The starting design was an 84-residue minibinder that rested its β-sheet against a barstar (barnase inhibitor) domain-containing protein from Alphaproteobacteria.

Target sequence: MRTIHIDCTGVTSPGAFWQRYLDAIAPAQTESFGRNLDAFWDAVEAGGPGWPGEARLVFTHSDALRPLQCEDGTSFLDALRRIADEATATRIELT

Starting binder: MRILKREYSGKPVRVSVYKNGGGVFVDVKTEEGSVARYRVDPETTRESLEPVPPDDPNAQAEPLELSDEEEAEIYRLGKEYLNQ

Here is the predicted structure of the unmutated complex.
Amino acid sequence: MRTIHIDCTGVTSPGAFWQRYLDAIAPAQTESFGRNLDAFWDAVEAGGPGWPGEARLVFTHSDALRPLQCEDGTSFLDALRRIADEATATRIELT
Amino acid sequence: MRILKREYSGKPVRVSVYKNGGGVFVDVKTEEGSVARYRVDPETTRESLEPVPPDDPNAQAEPLELSDEEEAEIYRLGKEYLNQ
């Protein structure tokens, strides 16, 4: 099992976050990944598009995500942290 | 996404509700890894609700079977989320 590091430094939008994630899990680019937190849950917990393979995910400098909001105005970082805490099929850490 | 804890057939389960691919999925997972997955679309009725195969290539071999009342709750959760 490999560890994939995603550096969140300088990320200013959810779209930029998802592009950085997809770049980090390459070369297995998945064209149907929905680029949102629900799609990320499907990927990491159910093996859907955007699945990182047999890997541990480490999001570094994740405090950079603090200003980001979901479309409903809630915290993007809080929602990502919830996914990291609840997922059982993929080990996910935020540092 | 929405996560709830329930007891189905005397077993603790995690129920997760999420959107992907234009539909809502409701997944029920035991601590042992048994899974029941449902897709809820605008056209889905309680009577048409059926389990779907998981996409996970490492899915456990043992299926999870639910009662009619448990499937009725899954239907309601899926429809509620679909309308959000």

The site centered on a target helix where W41 sat among the acidic D38, D42 and E45. The binder's M1, I3, R14, S16 and Y18 gathered around that tryptophan, while its R14 and K29 formed salt bridges with E45, and its R37 with D42. Every structure and binding effect described here was computed, not measured.

## Step 1: D55N

The binder's loop residue D55 sat near the target's D42, another negative charge. What D55N did to predicted binding was improve it. The asparagine hydrogen-bonded to D42 and lay against the target's G47 and G48, probably turning a repulsion into an attraction. This variant became the baseline.

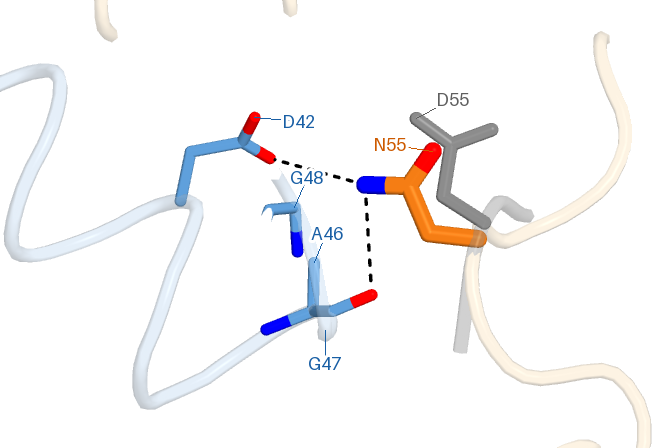
D55N, with the old side chain in gray, the new one in orange, and target residues D42, A46, G47 and G48 in blue. These views use one predicted model apiece and draw its polar contacts as dashes; the text counts only contacts that most of the models share.

## Step 2: S16N and Y18W

On the binder's second strand, S16 hydrogen-bonded to the target's W41, and Y18 lay across D38, W41 and D42. Put simply, S16N with Y18W was predicted to make the binder stick far less tightly. No reliable bound arrangement emerged. The larger side chains may have crowded the helix, though neither edit was tested alone.

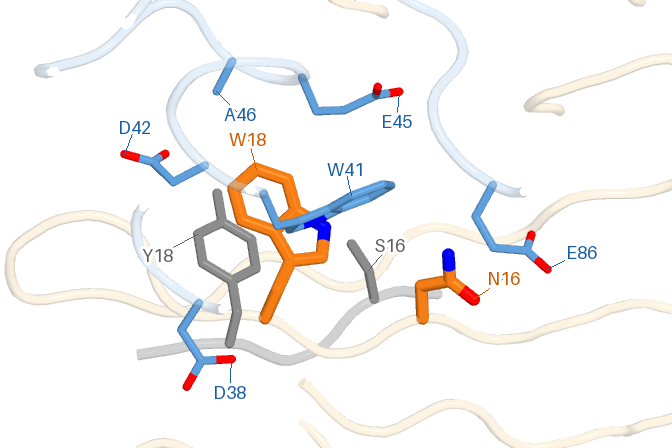
S16N and Y18W with target residues including D38, W41 and D42.

## Step 3: N55S

N55S shortened the binder side chain that touched the target's D42, G47 and G48. In this variant, the modelled interaction was weakened. Serine touched only the target's A46 and was probably too short to reach D42, suggesting that asparagine offered more than a neutral charge.

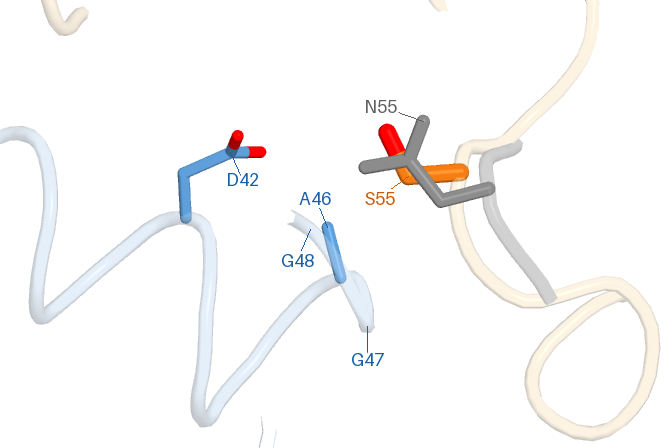
N55S beside the target's D42, A46, G47 and G48.

## Step 4: K19R

K19R altered a second-strand residue that held the target's D38 through a backbone hydrogen bond. Of the baseline and the variant, the better predicted binder was the baseline, by far. Arginine kept both that bond and the positive charge, so the contacts did not explain the drop.

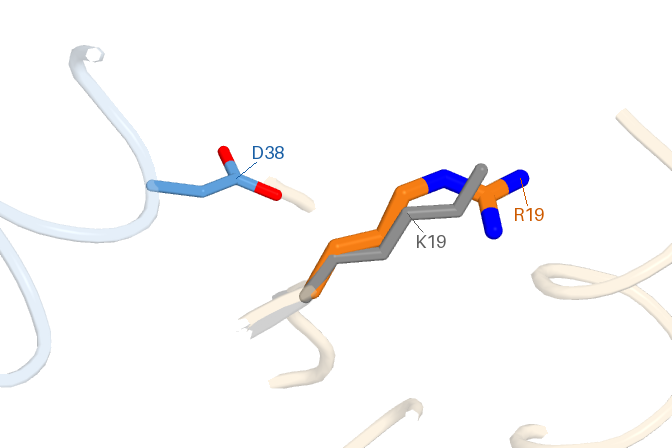
K19R beside the target's D38.

## Step 5: M1N

The binder's first residue made a backbone hydrogen bond to the target's D38 and nestled against W41 and I83. With M1N, the computed interaction was severely undermined. The binder could no longer be placed with confidence, perhaps because a small polar amide suited that greasy patch poorly.

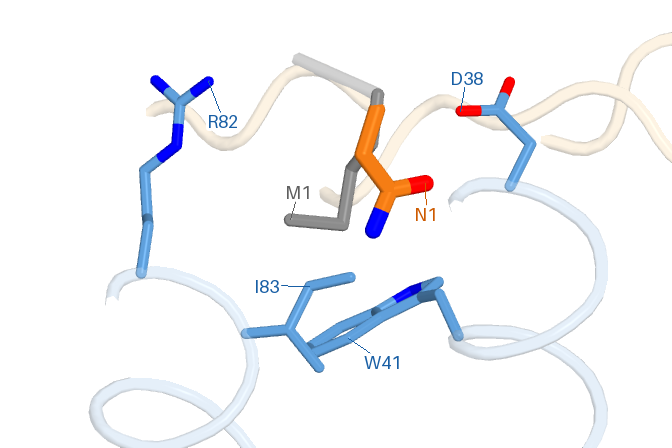
M1N, laid onto the earlier design's pose, with the target's D38, W41, R82 and I83.

## Step 6: Y18M

The binder's Y18 covered the target's D38, W41 and D42 and hydrogen-bonded to D42. The effect of Y18M was to reduce predicted binding. Methionine reached the same residues without that bond, and the binder's S16 lost its own bond to W41. A flat ring with a hydroxyl probably fitted better than a flexible chain.

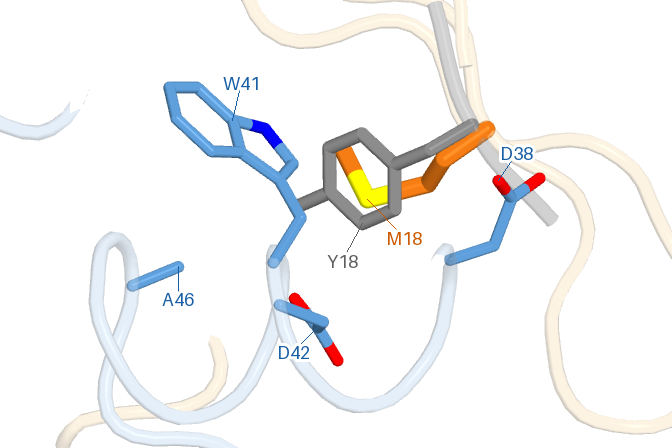
Y18M with the target's D38, W41, D42 and A46.

## Step 7: I3M

On the binder's first strand, I3 leaned on the target's W41 and E86. In short, I3M loosened the predicted grip. Methionine kept both contacts, although the binder's N20 slipped off the target's A39. The contacts explained little, but branched isoleucine may have supported the strand better.

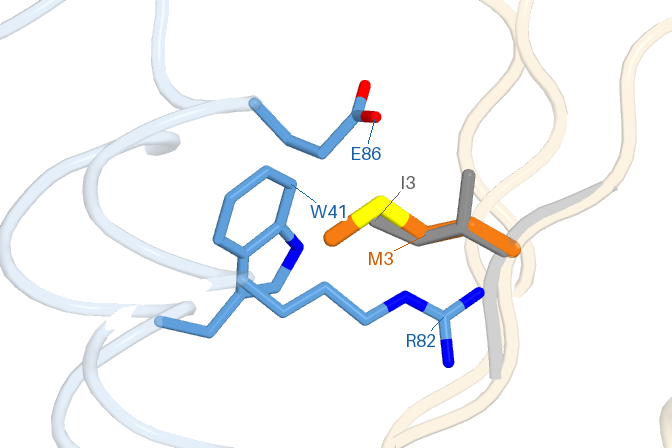
I3M with the target's W41, R82 and E86.

## Step 8: Y18N and D56N

Y18N replaced the ring covering the target's D38, W41 and D42, while D56N altered a loop residue that grazed A46. In this variant, the predicted interaction was greatly weakened. The binder's N56 gained a backbone bond to A46 and touched the target's W51, but positions 18 and 55 both lost their hydrogen bonds to D42. Losing tyrosine was a plausible cause, given step 6, though the two effects could not be separated.

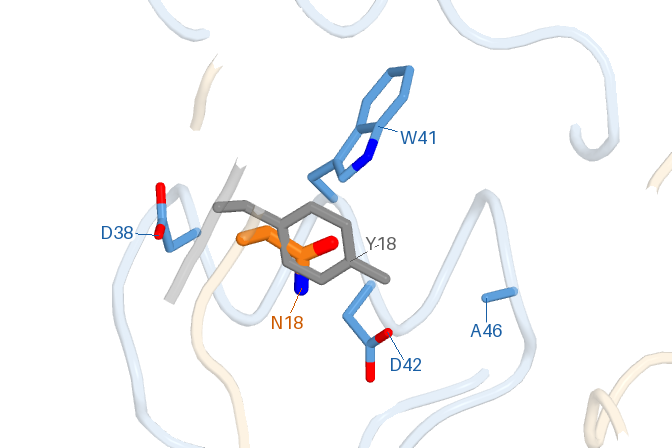
Y18N with the target's D38, W41, D42 and A46.

## Step 9: M1R and D56K

M1R and D56K put positive charges where the binder's M1 met D38, W41 and I83, and where its D56 brushed A46. Between this variant and the baseline, the baseline was expected to bind far better. R1 formed a salt bridge with the target's E86, and K56 and P57 reached its W51. However, position 1 lost its bond to D38, and the binder's R14 and S16 came away from W41. The new peripheral contacts apparently could not pay for a disturbed center.

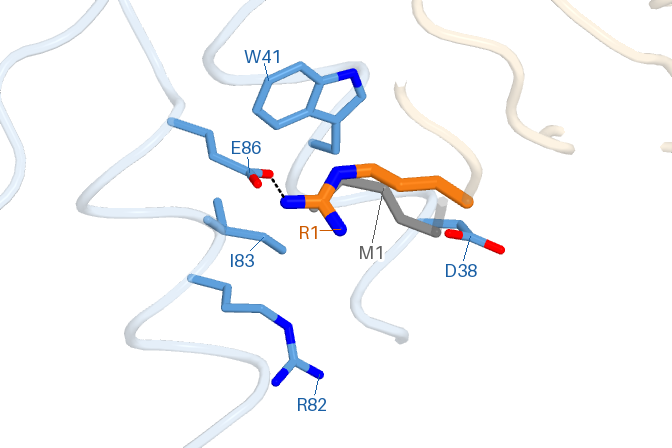
M1R with the target's D38, W41, R82, I83 and E86.

## Step 10: I3H

I3H placed a polar ring where isoleucine had met the target's W41 and E86. The edit badly undermined the modelled interaction, leaving no dependable pose. As with I3M, the position seemed to prefer a branched, hydrophobic side chain.

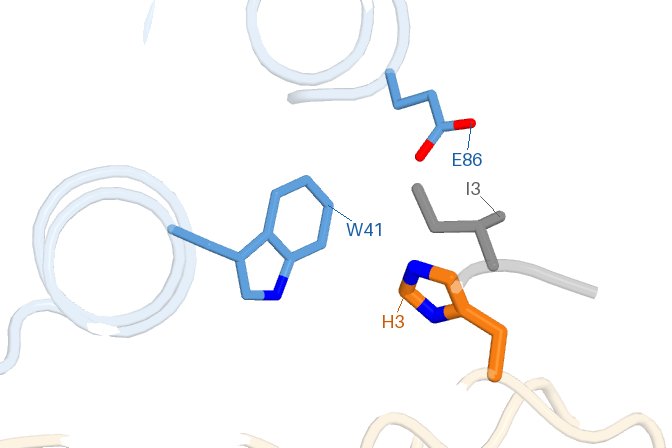
I3H beside the target's W41 and E86.

## Step 11: S16R and Y18F

S16R enlarged the serine beside the target's W41, and Y18F removed the hydroxyl from the tyrosine bonded to D42. What the pair did to predicted binding was reduce it sharply. No convincing complex formed. Arginine may have been too bulky, but a cost from the missing hydroxyl could not be excluded.

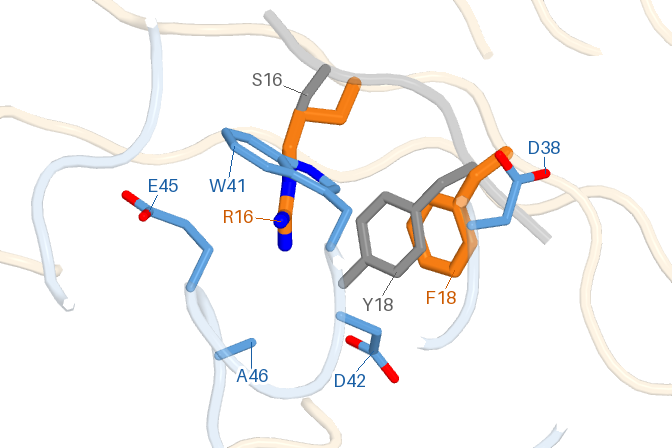
S16R and Y18F with target residues including D38, W41 and D42.

## Step 12: N20H

The binder's N20, on the second strand, touched the target's A39 and hydrogen-bonded to D42. Simply put, N20H was expected to make the binder hold less tightly. Histidine only skimmed D42, probably because its ring could not reproduce the amide's bonding geometry.

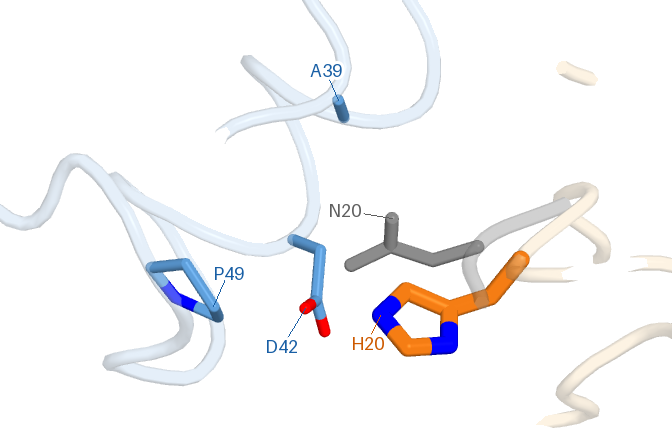
N20H with the target's A39, D42 and P49.

## Step 13: R14G

The binder's second-strand R14 lay on the target's W41, paired with E45 and hydrogen-bonded to the backbone of E86. In the R14G variant, the computed interaction was weakened. Glycine made no lasting contact, and a new salt bridge from the binder's K5 to E86 apparently did not make up for it.

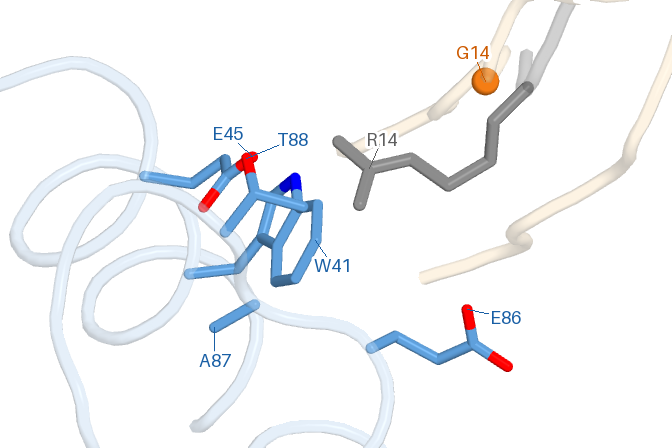
R14G with target residues including W41, E45 and E86.

## Step 14: M1V and E50V

M1V changed the residue touching the target's D38, W41 and I83, while E50V changed a binder loop residue with no persistent target contact. Of the two designs, the better predicted binder was the variant, and both edits joined the baseline.

V1 kept methionine's contacts, and V50 stayed off the interface. The binder's K29 regained a hydrogen bond to the target's T88, while Y18 lost its bond to D42 and N20 lost some packing. Valine may have suited the hydrophobic patch, but either edit could have supplied the gain.

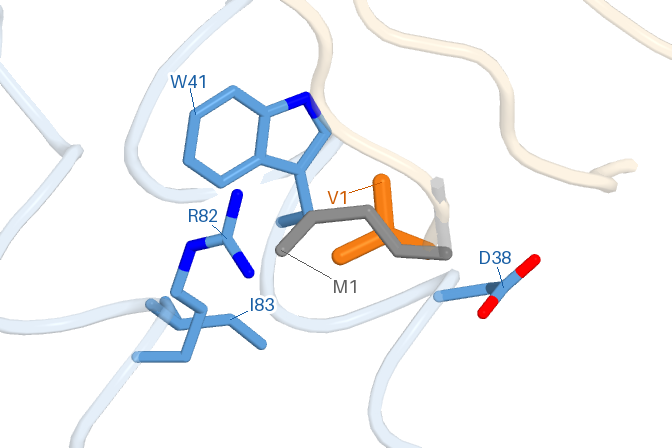
M1V with the target's D38, W41, R82 and I83.

## Step 15: N20F

In the new baseline, the binder's N20 still hydrogen-bonded to the target's D42. Due to N20F, the predicted interaction was strongly undermined. Phenylalanine settled against the target's A39 and P49 but could not make that bond, and several other contacts shifted. Together with N20H, this pointed to a need for a small polar partner for D42.

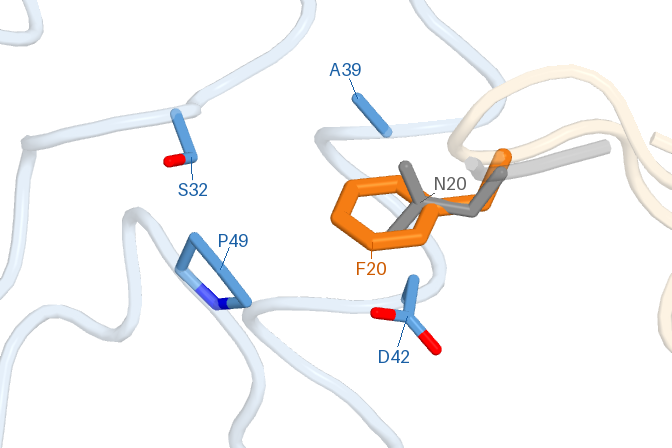
N20F with the target's S32, A39, D42 and P49.

## Step 16: D27F

On the binder's third strand, D27 made only glancing contact with the target's A46. The effect of D27F was to improve predicted binding, and the edit was kept. The ring rested on the target's E45 and A46, Y18 recovered its bond to D42, and V1 traded packing against I83 for D38. The gain probably came from covering more surface while removing a negative charge near E45.

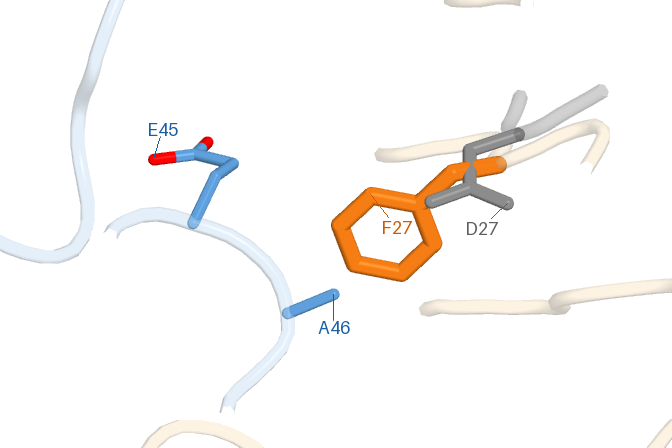
D27F beside the target's E45 and A46.

## What the predictions favored

The best design carried M1V, D27F, E50V and D55N. Its interface was confidently modelled, and it was predicted to bind far better than the start.

Final binder: VRILKREYSGKPVRVSVYKNGGGVFVFVKTEEGSVARYRVDPETTRESLVPVPPNDPNAQAEPLELSDEEEAEIYRLGKEYLNQ

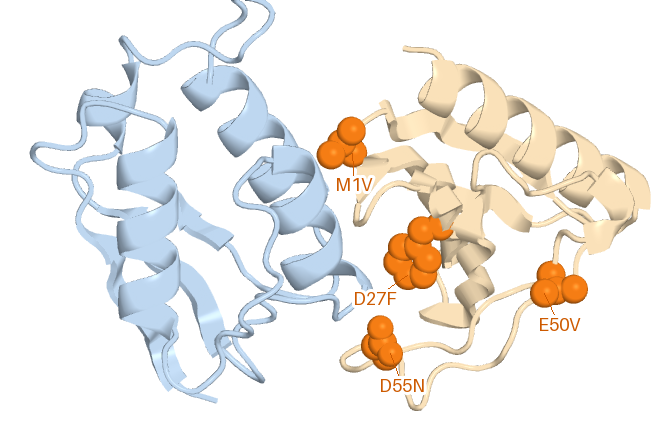
The final complex, with the target in pale blue, the binder in pale orange, and side chains that differ from the start as orange spheres.

The predictions favored a close fit around the target's W41: a hydrophobic residue at binder position 1, isoleucine at 3, arginine at 14 and tyrosine at 18. The small serine at 16 belonged to this group, though it was never changed alone. Around that center, the target's acids were met by positive charges and hydrogen-bond donors, with the binder's R14 and K29 facing E45, its N20 and R37 facing D42, and its Y81 and the backbone at 1 and 19 holding D38.

At the rim, the predictions preferred phenylalanine at 27 and asparagine at 55 to aspartates near this acidic surface. They disfavored polar replacements at 1 and 3, rings at 20, and paired edits that enlarged 16 while replacing Y18. Even lysine to arginine at 19 carried a large predicted cost, so a conservative edit was no guarantee of safety.